Client: The target is a ribosomal subunit interface protein from unclassified Planctomycetota, possibly one domain of it. The site spans several strands, nearby loops and a helix.

Target sequence: MQIEVTARHESITTDMRDRAAEKARHLLKYYDRIQSIRVVLNKGGDGFSCEMIADLEHSGDLLAHTAGHNMRAVIDQTEERLERQLLDHKKRTRHRKGRGPNPHQPTRT

Starting minibinder: MSLLDLIDKYIRQFEDNDDISNAFARLYYYIRQGDARKVRASARRAARKYAGNPLFARKLREILRRYRRERRRRRQ

Backbone model:
Amino acid sequence: MQIEVTARHESITTDMRDRAAEKARHLLKYYDRIQSIRVVLNKGGDGFSCEMIADLEHSGDLLAHTAGHNMRAVIDQTEERLERQLLDHKKRTRHRKGRGPNPHQPTRT
Amino acid sequence: MSLLDLIDKYIRQFEDNDDISNAFARLYYYIRQGDARKVRASARRAARKYAGNPLFARKLREILRRYRRERRRRRQ
């Protein structure tokens, strides 16, 4: 699995890129059939934005995109949205029902 | 305001609705990539899934109207 982080603006720091890569890597614990994750960090409109694209084996792409004033919060929100989509995708594909007996709800914490 | 900025604004307006916000996020991505086929496919899918939300339907139509207009200009 490959993770690529692209910064489209000079104001995107190394710390922001490192956090984005770390959060993207965490997605593997929710779905193991991810071929790649591409993260695009940008500054536009009136703040920062983060876009994450997960390329899944023959299932098409899943993606999330958020924007806001705080890049760390934006990165975290983007990852959380993509995580929710991955969990939903896993349920629809019925690969193994790996997390089925454990009623895990991310919003409980 | 550019088309991508407009879509980004809509993503923020629907931040409490992951499904709708993500539908706009797909359009943003495919428009930026220049993949007209995927723009059309994702728009059709979103229109079918979220037809019951009139605010979404209106904003989707505005995006597509502007997208088609900008494509015609670039073909000159």

Consultant: Every structure and effect we discuss is computed, with no experiment to confirm it. Each trial mutates the template, meaning the best binder so far.

Client: How would you describe the impact of Asp8→Asn/Glu15→Asn on binding?

Consultant: Strongly positive, by prediction, so this becomes the template. Asn8 keeps the hydrogen bond to target His65 and adds packing against Ala67. Asn15 supplements a backbone hydrogen bond to target Arg81 with one from its side chain, and binder Asp5 now bonds to target Gly45's backbone. Neutral amides may be easier to bury than acids, but neither mutation is isolated.

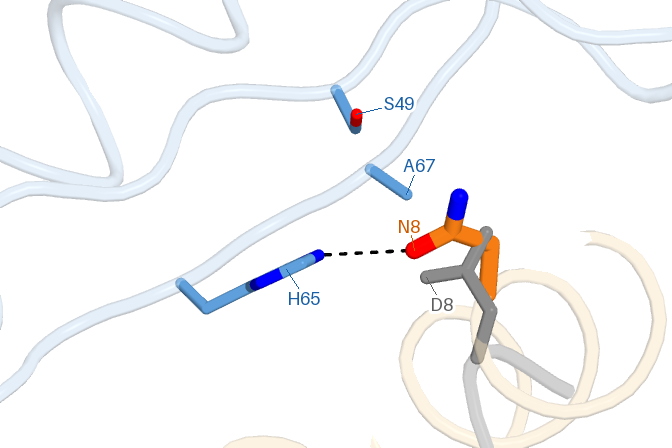
Asp8→Asn near target Ser49, His65 and Ala67, with the old side chain gray, the new orange and target residues blue. Here and below, any dashes link polar atoms that lie close in one sampled model; the text goes by what most predictions agree on, which may be fewer bonds.

Client: Verdict on Asp5→Glu/Lys9→His?

Consultant: Predicted to be very detrimental. His9 hydrogen-bonds to target Asp46, which lysine only grazes. However, the longer Glu5 loses the bond to target Gly45, and binder Asn8 leaves target Ala67. The new bond apparently cannot cover those losses.

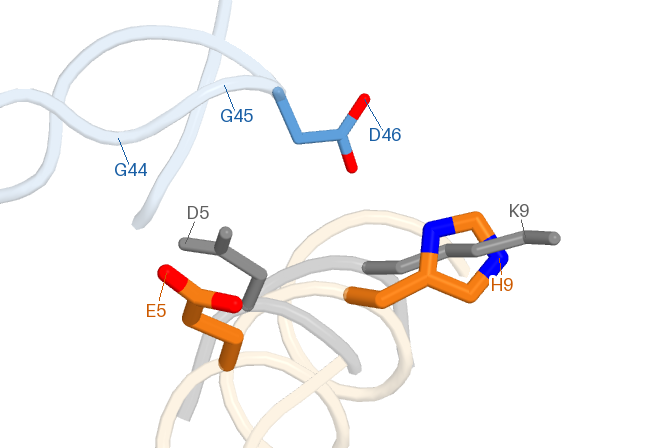
Asp5→Glu/Lys9→His beside target Gly44, Gly45 and Asp46.

Client: Relative to the template, is Asn8→Leu/Ile11→Tyr/Ala25→Gln tighter or looser?

Consultant: Much looser in the prediction, with no reliable placement of the binder. All three original residues touch target His65, so removing a hydrogen bond while enlarging two side chains may spoil a close fit.

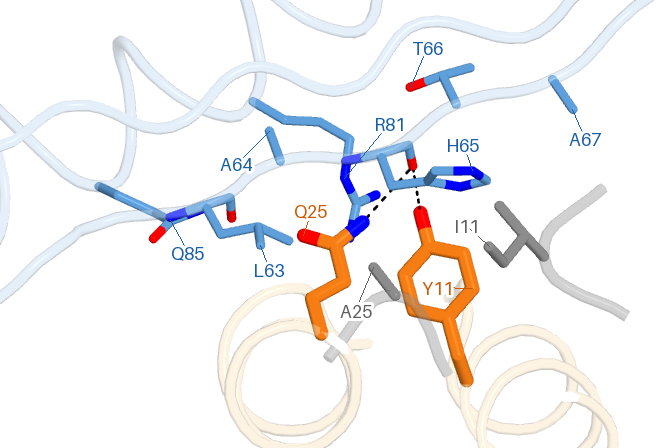
Ala25→Gln/Ile11→Tyr with target Leu63 through Ala67, Arg81 and Gln85.

Client: Is Arg26→Trp/Arg32→Ser/Gln33→Arg harmful or helpful to the complex?

Consultant: Helpful, as modelled, and all three are carried forward. Trp26 rests against target Leu63, which arginine hardly reaches. Ser32 gives up the salt bridge to target Glu51, and position 33, previously idle, takes it over, though near the target's positive Arg8 and Arg38. Covering leucine with an aromatic ring plausibly helps, but the credit belongs to the set.

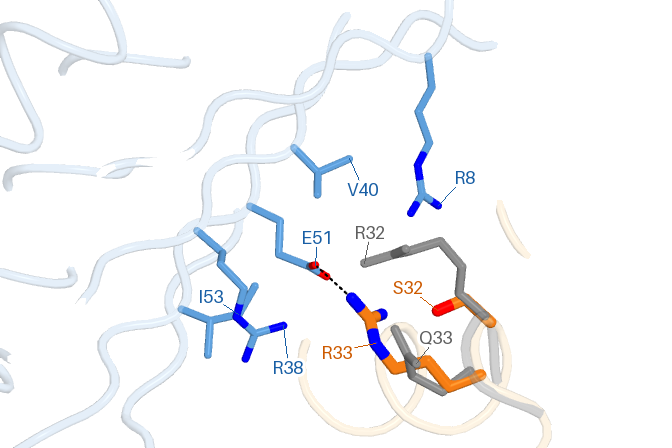
Gln33→Arg/Arg32→Ser near target Arg8, Arg38 and Glu51.

Client: What impact does Asn15→Gly/Asp18→Ile/Trp26→Ser have?

Consultant: A sharply negative one is predicted, and no dependable complex emerges. Isoleucine cannot reproduce Asp18's salt bridges to target Arg81 and Arg84, serine offers little cover for target Leu63, and glycine may loosen the binder loop that meets Arg81.

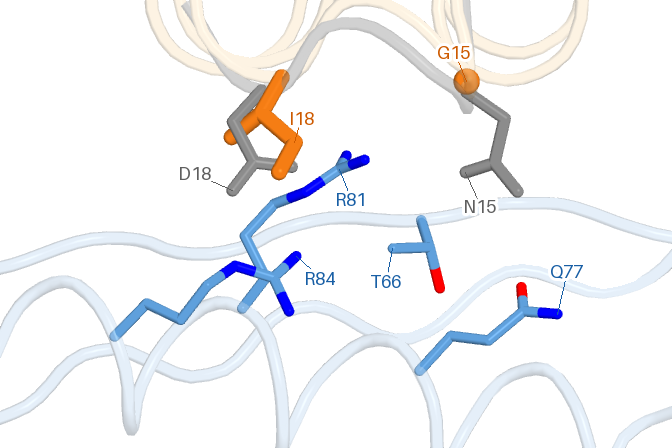
Asp18→Ile/Asn15→Gly overlaid on the template's pose, near target Gln77, Arg81 and Arg84.

Client: Your verdict on Asp18→Glu/Ala25→Ser/Tyr29→Asn?

Consultant: Highly detrimental, as computed. New hydrogen bonds reach the target's His65 backbone, Glu51 and Gln77. Yet Glu18 loses the salt bridge to target Arg81, Asn29 lacks tyrosine's contact with target Ile53, and binder Arg33 parts from Glu51. Extra hydrogen bonds seem a poor exchange for packing and charge pairing.

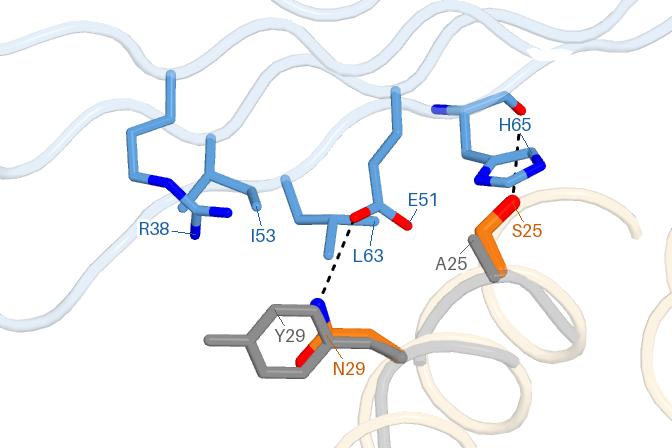
Tyr29→Asn/Ala25→Ser with target Glu51, Ile53, Leu63 and His65.

Client: Does Trp26→Leu/Tyr28→Arg bind more tightly or more loosely?

Consultant: Far more loosely, the prediction says, with the binder's position unresolved. The template's rings lie against target Leu63 and His65, and a smaller leucine and a flexible, charged arginine may not replace those broad surfaces.

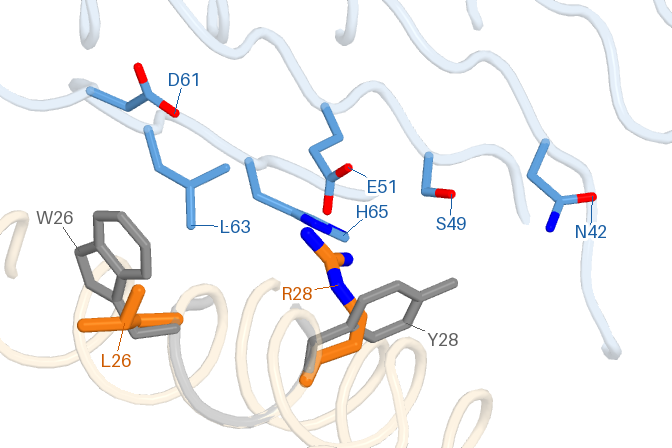
Tyr28→Arg/Trp26→Leu overlaid on the template's pose, near target Leu63 and His65.

Client: Does Asp5→Glu/Trp26→Tyr harm or help?

Consultant: It is expected to harm greatly. Tyr26 still meets target Leu63 and adds hydrogen bonds to its backbone and to target Gln85, while Glu5 loses a faint loop contact. The binder shifts, separating its Asn8 from target Ala67 and its Arg33 from target Glu51. Local gains may come at the expense of the wider fit.

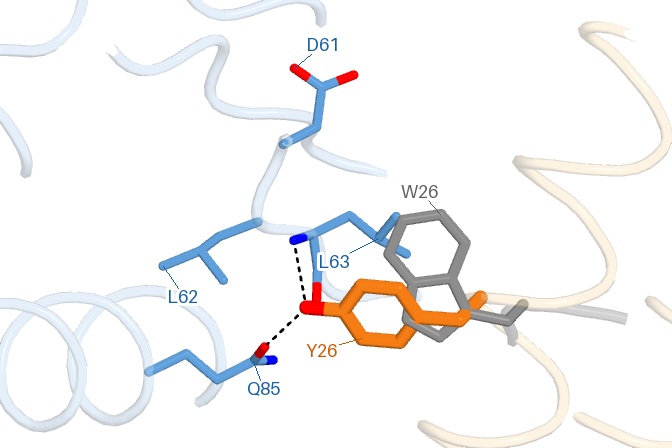
Trp26→Tyr beside target Asp61, Leu62, Leu63 and Gln85.

Client: How does Asp18→Glu/Trp26→Ser affect binding?

Consultant: Very negatively, by prediction. Glu18 keeps the salt bridge to target Arg84 but not Arg81, suggesting that length matters as well as charge. Ser26 scarcely reaches target Leu63, and binder Arg33 loses its salt bridge too.

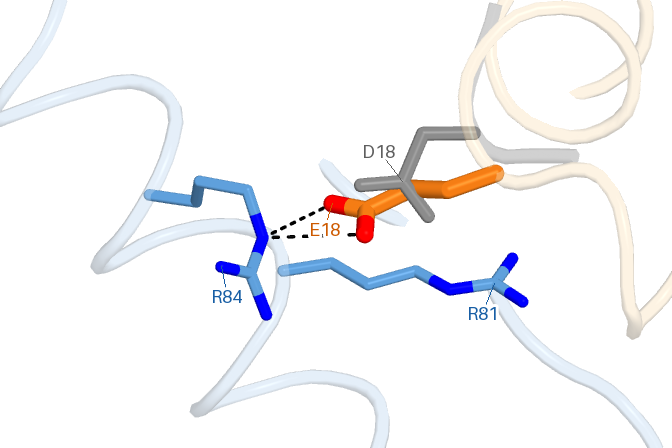
Asp18→Glu with target Arg81 and Arg84.

Client: Verdict on Ile11→Val/Tyr29→Ile?

Consultant: Severely detrimental in the modelling, which finds no convincing arrangement. Ile11 touches target His65, and Tyr29 spans target Ile53 and Leu63. Both replacements are hydrophobic but smaller, so they may leave gaps.

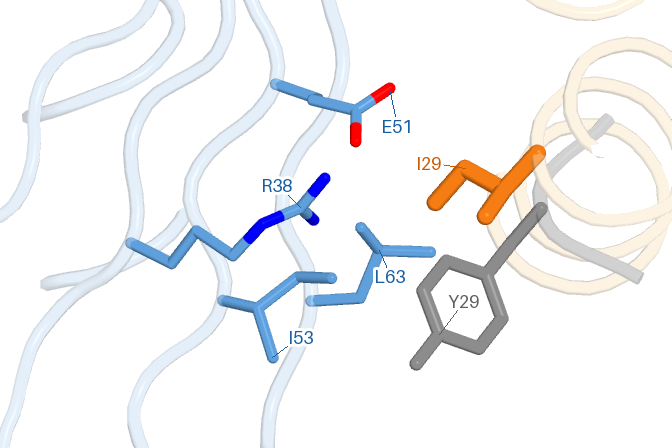
Tyr29→Ile near target Arg38, Glu51, Ile53 and Leu63.

Client: Tighter or looser with Asp5→Leu/Tyr28→Thr/Tyr29→Asn?

Consultant: Predicted to be far looser, with no trustworthy pose. Asp5 only brushes the target, but the tyrosines cover its His65, Ile53 and Leu63. Short polar side chains probably cannot do that job.

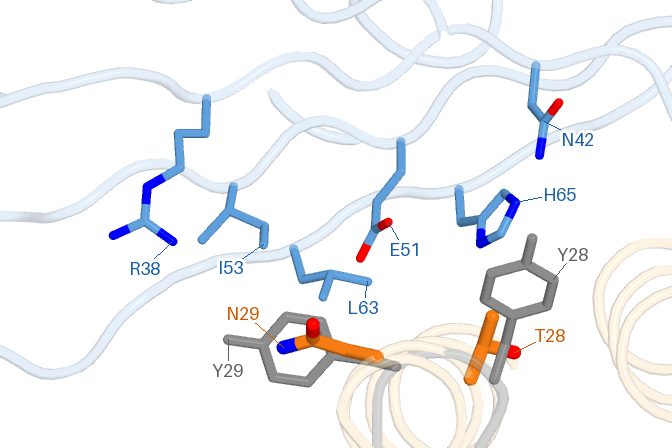
Tyr29→Asn/Tyr28→Thr near target Ile53, Leu63 and His65.

Client: Is Asn8→Lys/Asn15→Glu harmful or helpful?

Consultant: Very harmful, as computed, and the new contacts are uncertain. A long, charged lysine may not fit where Asn8 meets target His65 and Ala67. In this template Asn15 holds target Arg81 through a backbone bond, which glutamate could in principle retain.

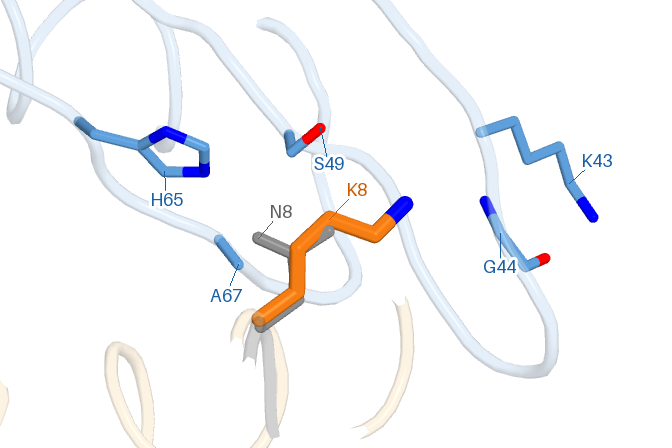
Asn8→Lys overlaid on the template's pose, near target Ser49, His65 and Ala67.

Client: How would you describe the impact of Asn8→Gln/Asp18→Gln?

Consultant: Strongly negative in the prediction. Gln8 switches its hydrogen bond from target His65 to Ser49. Gln18 still leans on target Arg81 but, being neutral, forms neither salt bridge. Binder Arg33 also loses target Glu51, so weaker charge pairing may contribute.

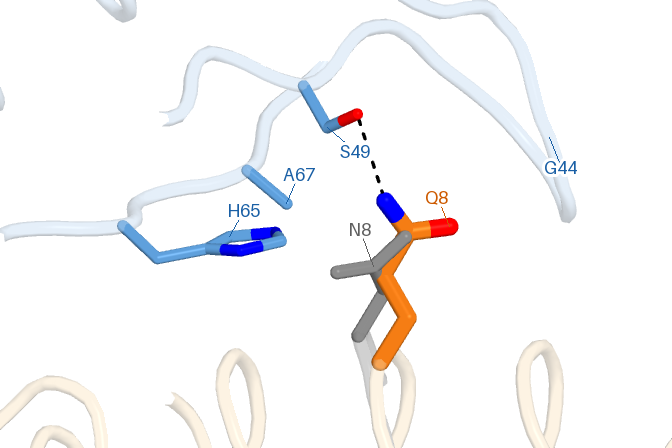
Asn8→Gln with target Gly44, Ser49, His65 and Ala67.

Client: And the verdict on Ser21→Leu/Arg33→Asn?

Consultant: Expected to be highly detrimental. Leu21 trades serine's hydrogen bond to target Arg81 for packing, while Asn33 loses the salt bridge to target Glu51 and finds no lasting partner. The missing charge, leucine's bulk or both could be responsible.

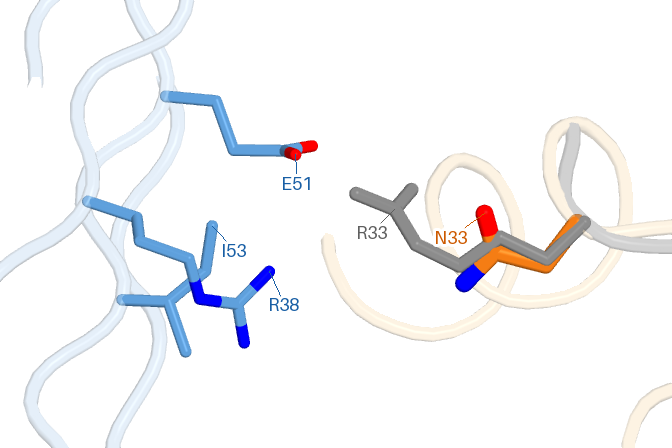
Arg33→Asn near target Arg38, Glu51 and Ile53.

Client: Is Asp5→Asn/Ile11→Trp tighter or looser than the template?

Consultant: Much looser, as modelled, with no well-defined docking. Asp5 only skims target Gly44 and Gly45, whereas Ile11 sits against target His65, where tryptophan may be too large.

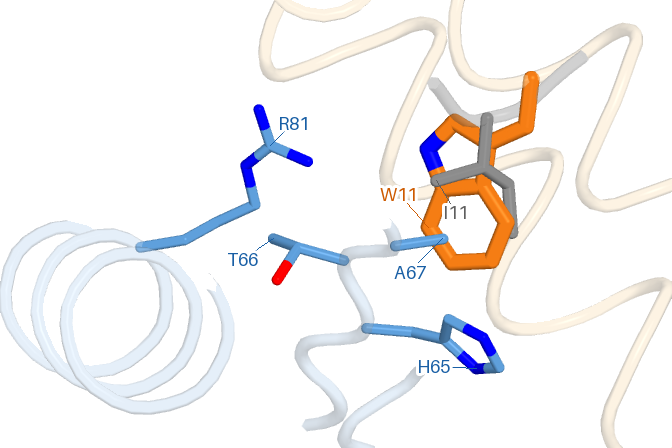
Ile11→Trp overlaid on the template's pose, near target His65, Thr66, Ala67 and Arg81.

Client: Does Ser21→Val/Arg71→Leu harm or help the complex?

Consultant: It helps, by prediction, and becomes the template. Val21 replaces the hydrogen bond to target Arg81 with packing, perhaps suiting arginine's hydrocarbon stem. Binder Arg12 gains contact with target Gly68, and binder Asp18 stops packing against Arg81 but keeps both salt bridges. Leu71 makes no consistent target contact, so the contacts cannot explain any share it has.

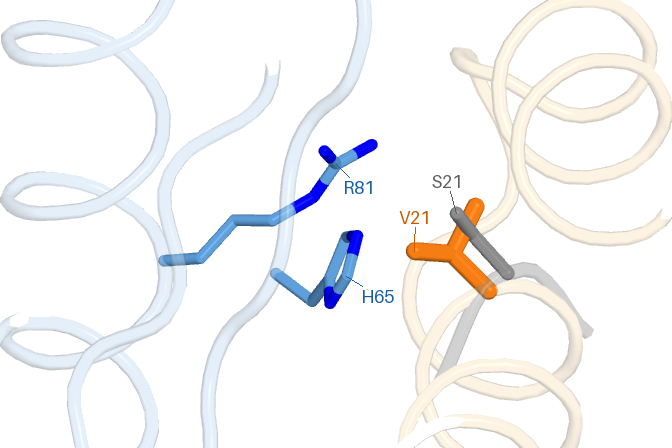
Ser21→Val beside target His65 and Arg81.

Client: What is the impact of Asp5→Tyr/Asp18→Tyr/Tyr28→Asn?

Consultant: Heavily negative, as computed, and the binder sits differently. Tyr18 abandons the target's arginine pair for its Ser49, Glu51 and His65. Asn28 loses His65 and only grazes target Arg81, while Tyr5 has no stable partner. The original residues may help set the binder's orientation.

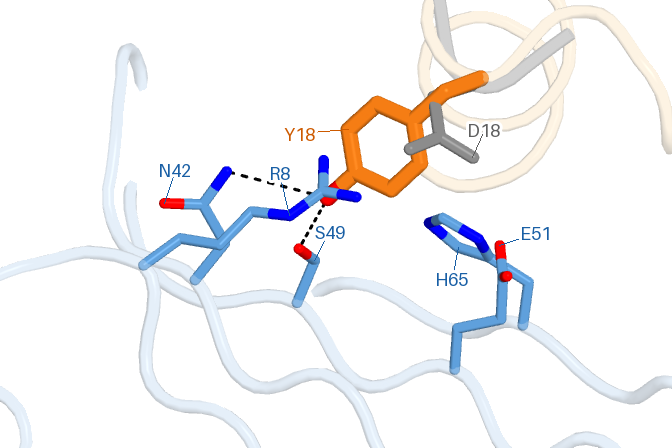
Asp18→Tyr with the template overlaid on the variant's pose, near target Ser49, Glu51 and His65.

Client: Verdict on Arg12→Glu/Asn15→Glu?

Consultant: Roughly neutral in the prediction, so the template stays. Glu12 loses the salt bridge to target Asp46 but still lies against Ala67 and Gly68. Glu15 keeps only the backbone bond to target Arg81. The lost side-chain interactions appear dispensable, unless the two mutations offset each other.

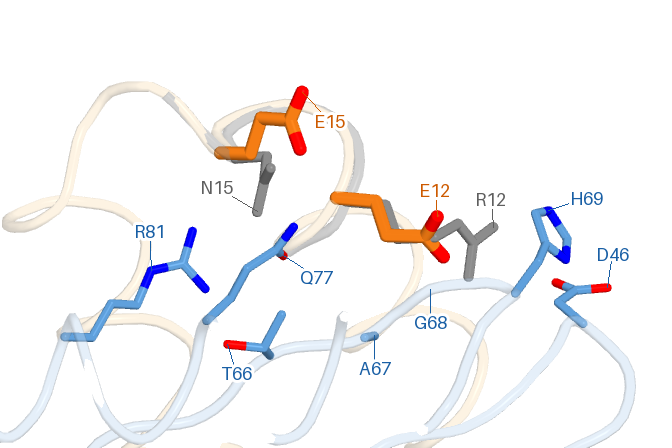
Arg12→Glu/Asn15→Glu near target Asp46, Ala67, Gly68 and Arg81.

Client: Is Asn8→Leu/Tyr28→Leu/Arg33→Asn a tighter or looser binder?

Consultant: Far looser, by prediction, with no credible placement. Leucine cannot supply Asn8's hydrogen bond or Tyr28's ring against target His65, and asparagine cannot form a salt bridge with target Glu51. Any of these losses could matter.

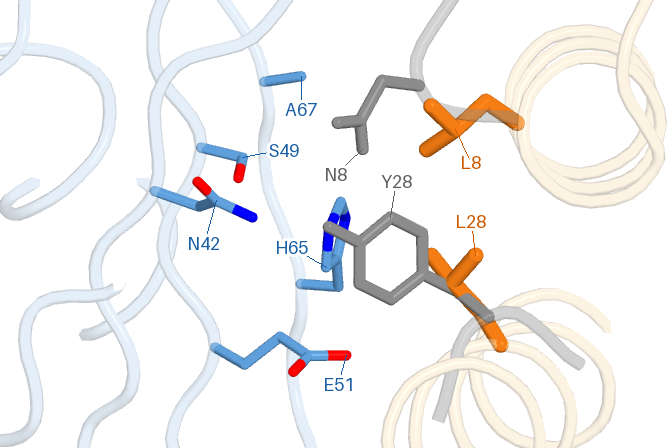
Asn8→Leu/Tyr28→Leu near target Ser49, Glu51, His65 and Ala67.

Client: Which design comes out best overall?

Consultant: The one carrying Asp8→Asn/Glu15→Asn/Ser21→Val/Arg26→Trp/Arg32→Ser/Gln33→Arg/Arg71→Leu. It is predicted to bind far better than the starting design, with a confidently modelled interface.

Its sequence: MSLLDLINKYIRQFNDNDDIVNAFAWLYYYISRGDARKVRASARRAARKYAGNPLFARKLREILRRYRRELRRRRQ

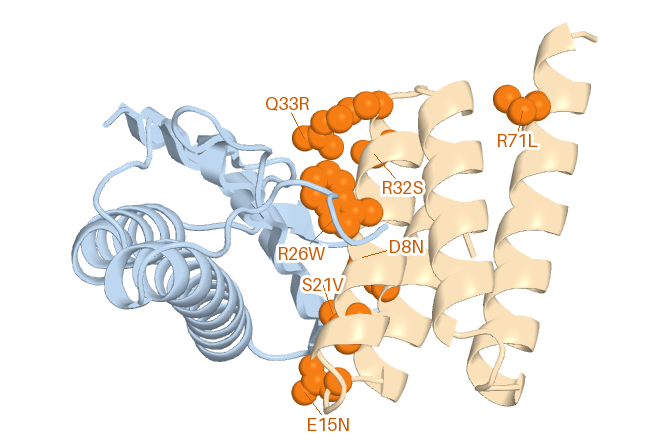
The final complex, with the target pale blue, the binder pale orange and side chains differing from the start as orange spheres.

Client: So what does this target want from a binder?

Consultant: The predictions favor a close fit around target His65: a short amide at binder position 8, isoleucine at 11, a small alanine at 25 and tyrosine at 28. They favor large rings over the target's hydrophobic patch, with binder Trp26 on Leu63 and binder Tyr29 across Leu63 and Ile53. Target Arg81 and Arg84 suit a short acid at binder position 18, with compact Val21 alongside, and target Glu51 pairs with binder Arg33. Binder positions 12 and 15 look more tolerant.

They disfavor resizing the side chains around target His65, removing the binder's rings, lengthening or neutralizing its Asp18, and adding hydrogen bonds at the cost of packing. Every trial replacing binder Asp5 also fares poorly, despite its light contact. Because the mutations always come in groups, each preference for a single position remains an inference.